User: A tryptophan sits in a loop at the binding site of my target, a bacterial DUF469 domain-containing protein. What does a 68-residue minibinder need to fit this site?

The target sequence is MANRSRRLRKKLRVDEFQEMGFDISFNFPVGTAEETIDAVVDAMIDEVIEPRKLAFAGSGHLAWEGMICTQQLGKCSEEDRAAVKAWLEGKGMEAVVVTELFDLWYGEPA

The starting binder is SKLSFREVLLLADELAEDFLEENNVEGKSRSEIVKDGVEFFRKRYPNVPVSEKDLRMIAWWIIYYKKR

The predicted pose of the binder on its target:
Amino acid sequence: MANRSRRLRKKLRVDEFQEMGFDISFNFPVGTAEETIDAVVDAMIDEVIEPRKLAFAGSGHLAWEGMICTQQLGKCSEEDRAAVKAWLEGKGMEAVVVTELFDLWYGEPA
Amino acid sequence: SKLSFREVLLLADELAEDFLEENNVEGKSRSEIVKDGVEFFRKRYPNVPVSEKDLRMIAWWIIYYKKR
Repeated sequence: MANRSRRLRKKLRVDEFQEMGFDISFNFPVGTAEETIDAVVDAMIDEVIEPRKLAFAGSGHLAWEGMICTQQLGKCSEEDRAAVKAWLEGKGMEAVVVTELFDLWYGEPA
Repeated sequence: SKLSFREVLLLADELAEDFLEENNVEGKSRSEIVKDGVEFFRKRYPNVPVSEKDLRMIAWWIIYYKKR
């Protein structure tokens, strides 16, 4: 049981108010067309990110990087990390990295 | 100093209206829109100490989550 009031826990972004996410990076094969790049990223969002109530923010051309968080107050899970990694690898992405979970406000690992 | 991920997204929410009003996204790829957005932010807010990586995330967030 937390020693702090609910109001203080909310202000400090801890316990039930903590938000956890993770970083990803991945590469398209050299020569992938822009249309294909956009389609694969859209598919990632439609097929693994949105169904899991997650959000993705990132950028790239062939080499991509970004962050994943929950759409609402919450914590990404190890299952989320595994699902995103498996999806990217299954689509033929190269150099797929999915980081450990970290605190989205303070940057601390889980 | 660096902004946390949530601070970056809060900034994106604050900048969304100006970004969408001043940048034409029709007919462009996402990478083109993000690139143009970074250039827009660098011109409009040259003294704000936000990294290029953070500016790319801001532009992406606006495109995906604030554009209707």

Advisor: That residue is target Trp105. Binder helix 1 lies against its loop, helix 2 meets an acidic target helix, and helix 3 rests on that helix and the neighbouring strands. All structures and binding effects here are predicted by computation, not measured in a laboratory.

User: The first round swaps binder Ser29 to Tyr and Tyr65 to Arg. What happens?

Advisor: Ser29, in a loop, grazes target Glu34. Tyr65, on helix 3, rests on target Ala55 and hydrogen-bonds to the backbone of target Phe56. Computed binding goes down, and the variant has no reliable placement. Arginine may be a poor substitute for a ring against this strand, though either swap could be responsible.

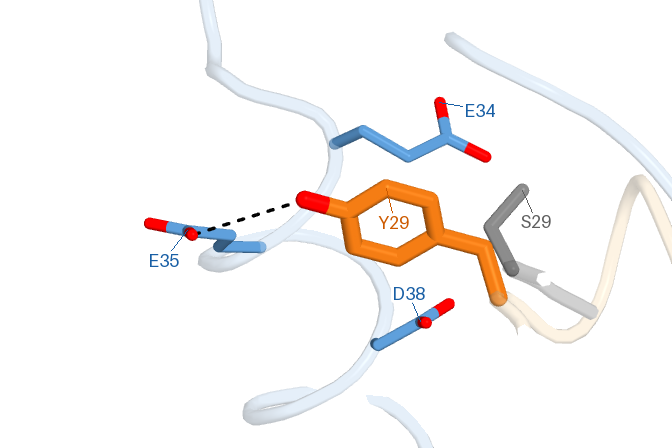
Binder Ser29 to Tyr, with the old side chain gray, the new one orange, and target Glu34, Glu35 and Asp38 blue. The close-ups each come from a single predicted structure, whose polar contacts are dashed; a bond that most other predictions lack is treated as absent in the text.

User: What about binder Arg30 to Lys, Tyr64 to Ala and Tyr65 to Glu?

Advisor: Arg30, on helix 2, forms a salt bridge with target Asp42. Tyr64 hydrogen-bonds to that same aspartate and leans on target Ile45, while Tyr65 holds the strand. Predicted binding is weaker. The new contacts are uncertain, but removing two rings and adding negative charge near an acidic helix probably hurts.

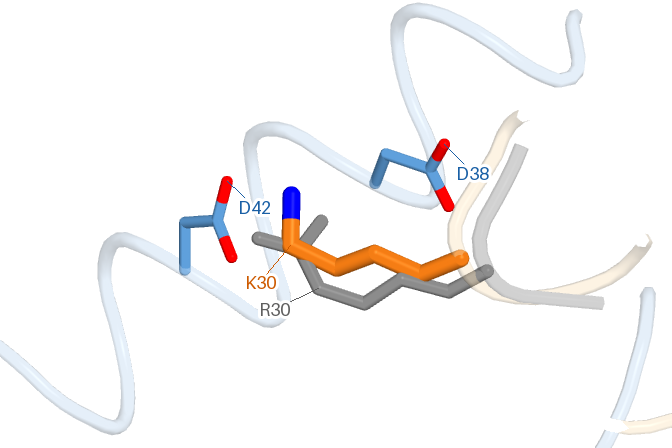
Binder Arg30 to Lys, overlaid on the earlier pose, with target Asp38 and Asp42.

User: And binder Lys53 to Ala with Tyr64 to Ile?

Advisor: Both are on helix 3, where Lys53 touches target Glu65 and Tyr64 spans target Asp42 and Ile45. By the model, this variant is less likely to bind, and its position is unresolved. Isoleucine is hydrophobic but lacks tyrosine's hydroxyl and reach, which may contribute.

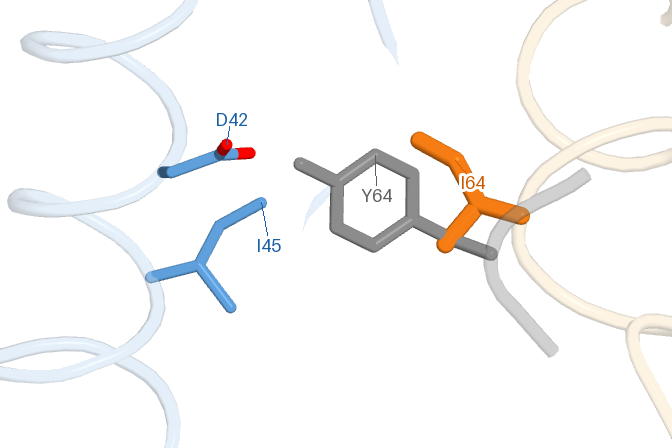
Binder Tyr64 to Ile, overlaid on the earlier pose, with target Asp42 and Ile45.

User: Suppose the binder takes Arg6 to Asn, Leu9 to Phe and Tyr64 to Lys.

Advisor: On helix 1, Arg6 pairs with target Glu19, lies against target Leu104 and Trp105, and shares a backbone hydrogen bond with that leucine. Leu9 brushes target Cys69, and Tyr64 meets the acidic helix. Computed binding drops, with no dependable pose. Asparagine is short and neutral, so a lost salt bridge is one plausible cause.

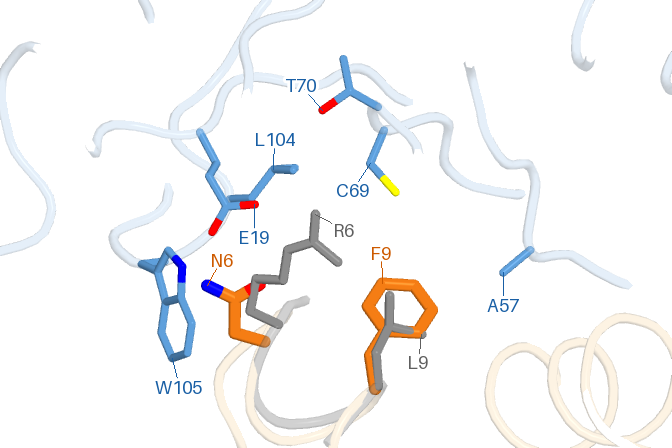
Binder Arg6 to Asn and Leu9 to Phe, overlaid on the earlier pose, with target Glu19, Cys69, Leu104 and Trp105.

User: How do binder Arg6 to Phe, Arg30 to Tyr and Met57 to Leu fare?

Advisor: The arginines pair with target Glu19 and Asp42 respectively, and Met57, on helix 3, covers target Ala57. The prediction is weaker binding, without a clear arrangement. Neutral rings cannot replace salt bridges, although the methionine swap may also matter.

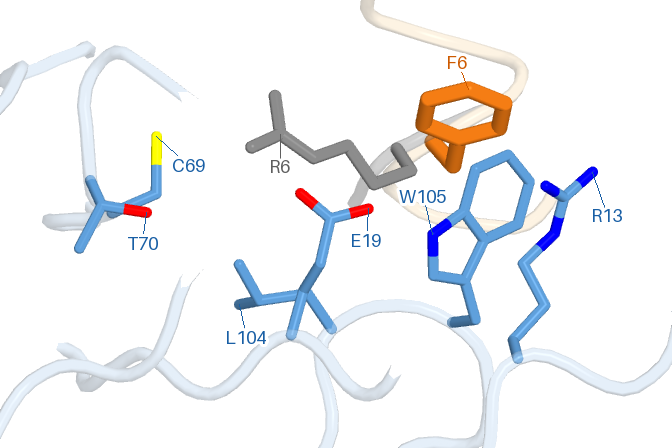
Binder Arg6 to Phe, overlaid on the earlier pose, with target Glu19, Leu104 and Trp105.

User: What of binder Glu7 to Thr and Ser29 to Ala?

Advisor: Glu7, on helix 1, only skims target Trp105, as Ser29 does target Glu34. Computed binding goes down, so the starting design remains the current lead. No trustworthy pose emerges, and such faint contacts do not explain the loss.

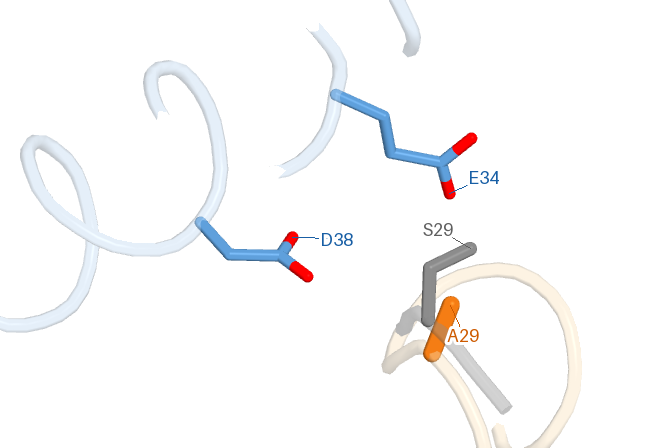
Binder Ser29 to Ala, with target Glu34 and Asp38.

User: What comes of binder Val34 to Gln and Asp54 to Tyr?

Advisor: Neither Val34, on helix 2, nor Asp54, on helix 3, touches the target consistently. Predicted binding is stronger, and both swaps enter the current lead.

Gln34 hydrogen-bonds to the backbone of target Gly58 and touches target Ser59, while Tyr54 lies on target Met67. Elsewhere, binder Phe5 gains target Phe102, and binder Met57 gains target Gly58 and Glu65. Aromatic rings pair well with methionine, and glutamine offers a hydrogen-bonding side chain where valine has none, so either swap could help.

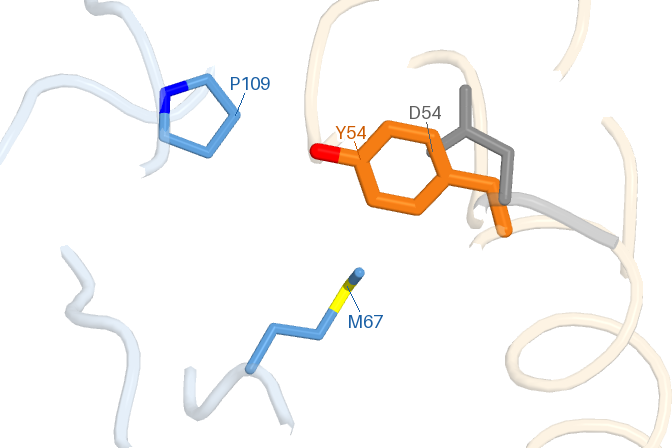
Binder Asp54 to Tyr, with target Met67 and Pro109.

User: On that lead, what do Arg6 to Asn and Arg30 to Asn do?

Advisor: Arg6 holds target Glu19 and the tryptophan loop, and Arg30 now bridges target Asp38 and Asp42. Computed binding falls steeply, leaving no reliable pose. The likely cost is losing long, positive side chains at two separate acidic patches.

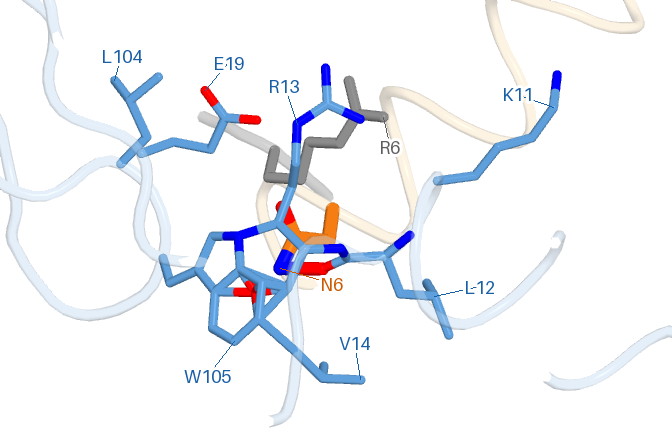
Binder Arg6 to Asn, with target Glu19, Leu104 and Trp105.

User: And binder Phe5 to Leu with Trp61 to Ile?

Advisor: Phe5, on helix 1, nestles among target Met67, Ile68, Cys69, Phe102 and Leu104. Trp61, on helix 3, covers target Ala55 and Cys69. The model finds this variant far less likely to bind and cannot place it firmly. Smaller aliphatic side chains may leave this hydrophobic surface underfilled.

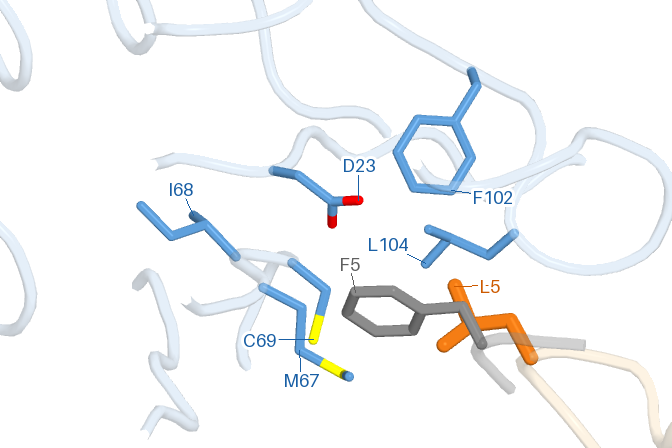
Binder Phe5 to Leu, overlaid on the earlier pose, with target Met67, Cys69, Phe102 and Leu104.

User: How about binder Phe5 to Ile and Leu10 to Arg?

Advisor: Phe5 fills that same patch, and Leu10, further along helix 1, rests against target Trp105. Predicted binding is much weaker, and the contacts are unresolved. Isoleucine, like leucine, may fail to replace the flat ring, and arginine puts a charge at a nonpolar contact.

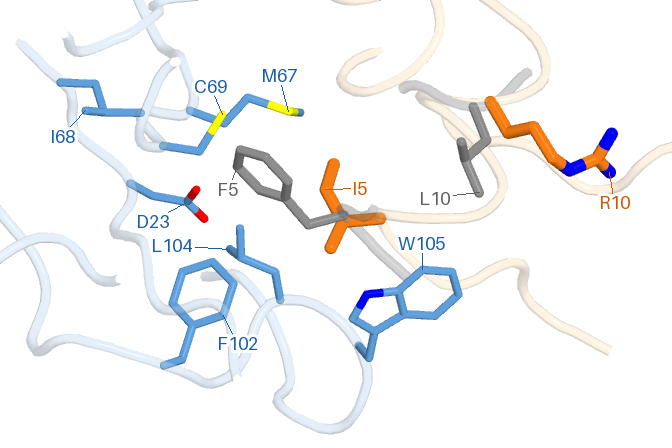
Binder Phe5 to Ile and Leu10 to Arg, overlaid on the earlier pose, with target Met67, Phe102, Leu104 and Trp105.

User: Another round swaps binder Ser4 to Ala, Arg30 to Leu and Lys53 to Tyr. What follows?

Advisor: Ser4, just before helix 1, touches target Trp105. Arg30 pairs with the target's aspartates, and Lys53 with target Glu65. Computed binding goes down sharply, with no settled pose. Removing positive charges that face acids is a reasonable explanation, but no swap is isolated.

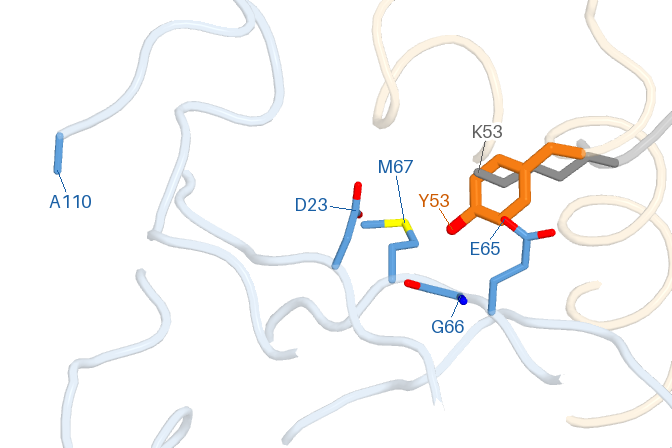
Binder Lys53 to Tyr, with target Asp23, Glu65 and Met67.

User: What about binder Lys2 to Glu, Leu9 to Val and Arg56 to Gly?

Advisor: Lys2, in the opening loop, grazes target Glu108, and Leu9 brushes target Met67 and Cys69. Arg56, on helix 3, hydrogen-bonds to target Ser59. Binding is predicted to be far weaker, and the placement is uncertain. Glycine and valine both favor helices less than the residues they replace, so the binder's own structure may suffer.

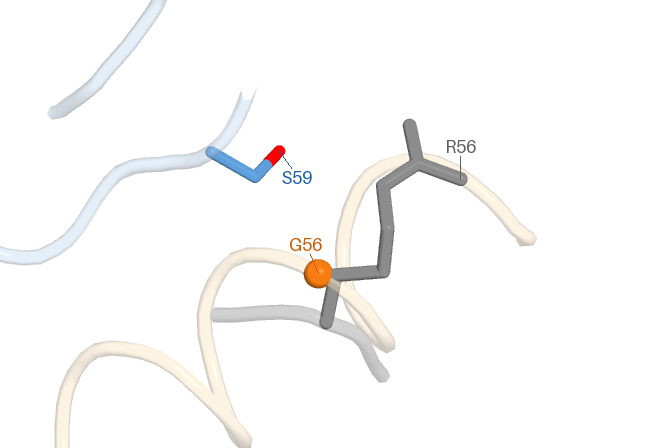
Binder Arg56 to Gly, with target Ser59.

User: And binder Leu10 to Phe with Lys53 to Arg?

Advisor: Leu10 lies on target Trp105, and Lys53 forms a salt bridge with target Glu65. The variant is much less likely to bind, by the model, and lacks a convincing pose. Hydrophobicity and charge are preserved, so size or shape may be at fault, though the contacts do not settle it.

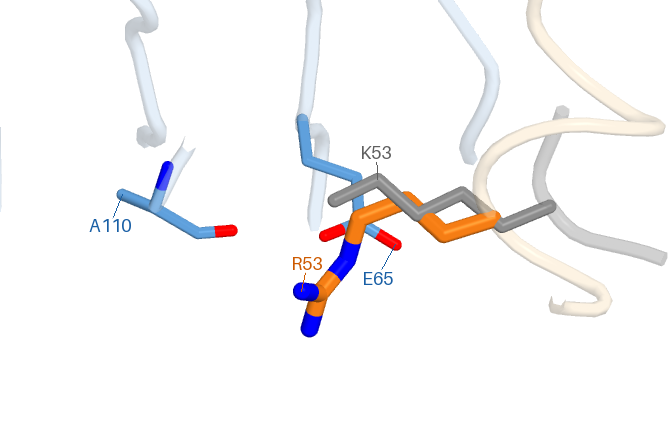
Binder Lys53 to Arg, overlaid on the earlier pose, with target Glu65 and Ala110.

User: How do binder Glu21 to Lys, Arg56 to Asn and Trp60 to Phe fare?

Advisor: Glu21, on helix 1, has no lasting target contact, and Arg56 bonds to target Ser59. Trp60, on helix 3, sits among target Val41, Ile45, Phe56, Ala57, Gly58 and Trp64, hydrogen-bonding to that phenylalanine's backbone. Computed binding goes up greatly, and all three swaps join the current lead.

Phe60 keeps the same neighbours without the hydrogen bond, Asn56 only skims target Gly58 and Ser59, and Lys21 makes no stable contact. Binder Ser4 gains a hydrogen bond to the backbone of target Trp105. Binder Arg30 gives up target Asp42, instead bonding to the backbone of target Gly60 and lying against target Trp64. Binder Gln34 loses its bond to target Gly58.

Perhaps the smaller ring seats better between the target's helix and strand, letting nearby residues adjust, but the credit cannot be divided among the swaps.

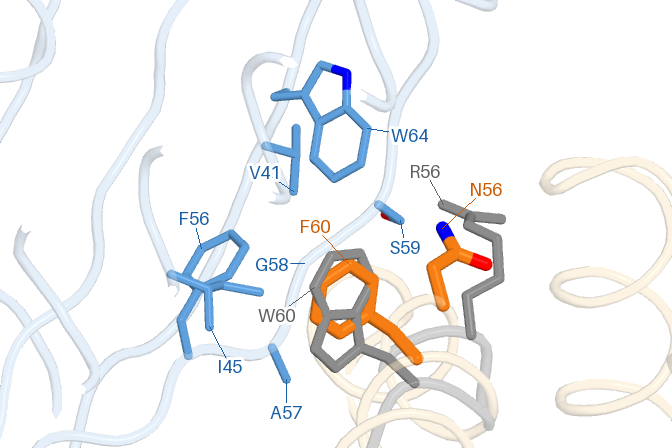
Binder Trp60 to Phe and Arg56 to Asn, with target Val41, Ile45, Phe56, Ser59 and Trp64.

User: What do Ser4 to Asn and Arg6 to Glu do to that lead?

Advisor: Ser4 hydrogen-bonds to the backbones of target Leu104 and Trp105, and Arg6 grips the same loop while pairing with target Glu19. Predicted binding is far weaker, with no dependable pose. Glutamate would probably repel target Glu19, and asparagine may not fit where serine does.

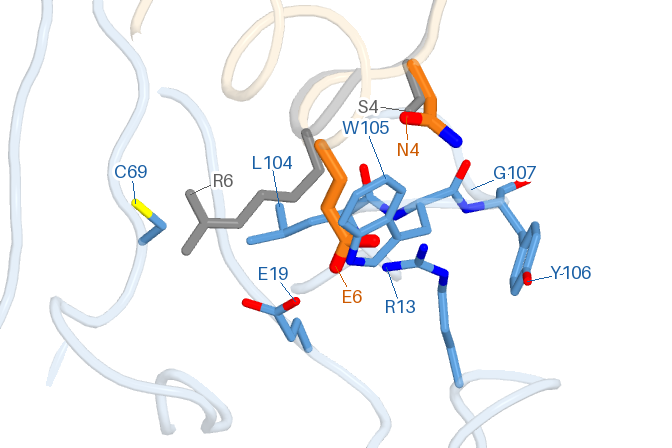
Binder Arg6 to Glu and Ser4 to Asn, overlaid on the earlier pose, with target Glu19, Leu104 and Trp105.

User: And binder Leu9 to Arg with Lys67 to Arg?

Advisor: Leu9 now rests on target Met67, while Lys67, in the binder's tail, has no regular partner. Computed binding drops a long way, and the binder adopts a different pose. There, Arg9 hydrogen-bonds to the backbone of target Gly58, and Arg67 touches target Met67 and bonds to the backbones of target Leu104 and Gly107. A charge at the hydrophobic patch may disfavor the earlier arrangement, and the new bonds apparently do not compensate.

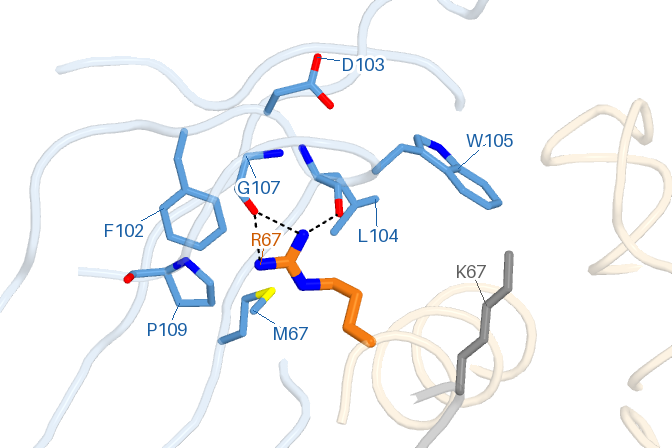
Binder Lys67 to Arg, with the old binder overlaid on the new pose beside target Met67, Leu104 and Gly107.

User: Which design comes out best overall?

Advisor: The one carrying Glu21 to Lys, Val34 to Gln, Asp54 to Tyr, Arg56 to Asn and Trp60 to Phe. Its predicted binding is far stronger than the starting binder's, and its interface is modelled with confidence.

Its sequence is SKLSFREVLLLADELAEDFLKENNVEGKSRSEIQKDGVEFFRKRYPNVPVSEKYLNMIAFWIIYYKKR

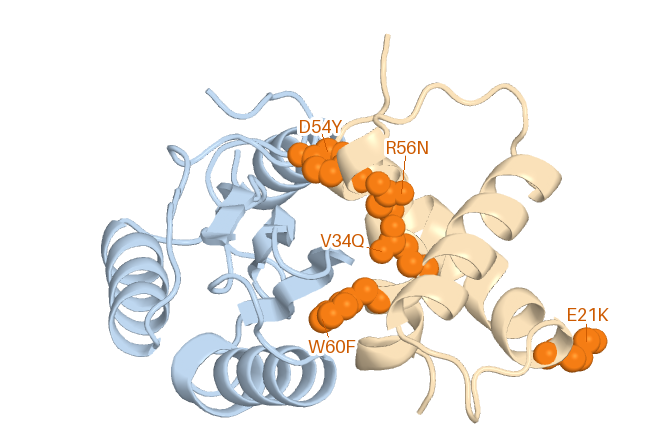
The whole final complex, with the target pale blue, the binder pale orange, and side chains that differ from the start as orange spheres.

User: So what does this target want from a binder?

Advisor: The predictions favor an aromatic face on helix 3: Phe60 between the target's helix and strand, Trp61 and Tyr65 over target Ala55, and Tyr64 reaching target Asp42. Flexible binder Met57 spreads across the strands, and binder Tyr54 rests on target Met67 while hydrogen-bonding to target Asp23.

Around target Trp105, they favor a small hydrogen-bonding residue at binder position 4, a ring at 5 for the adjacent hydrophobic patch, and leucines at 9 and 10. They also favor positive side chains facing acids, with binder Arg6, Arg30 and Lys53 meeting target Glu19, Asp38 and Asp23 respectively.

Every round combines swaps, so these individual preferences are inferences. With that caution, the predictions argue against removing those positive charges, replacing interface rings with aliphatic or charged side chains, putting charges in place of those leucines, or introducing glycine into helix 3.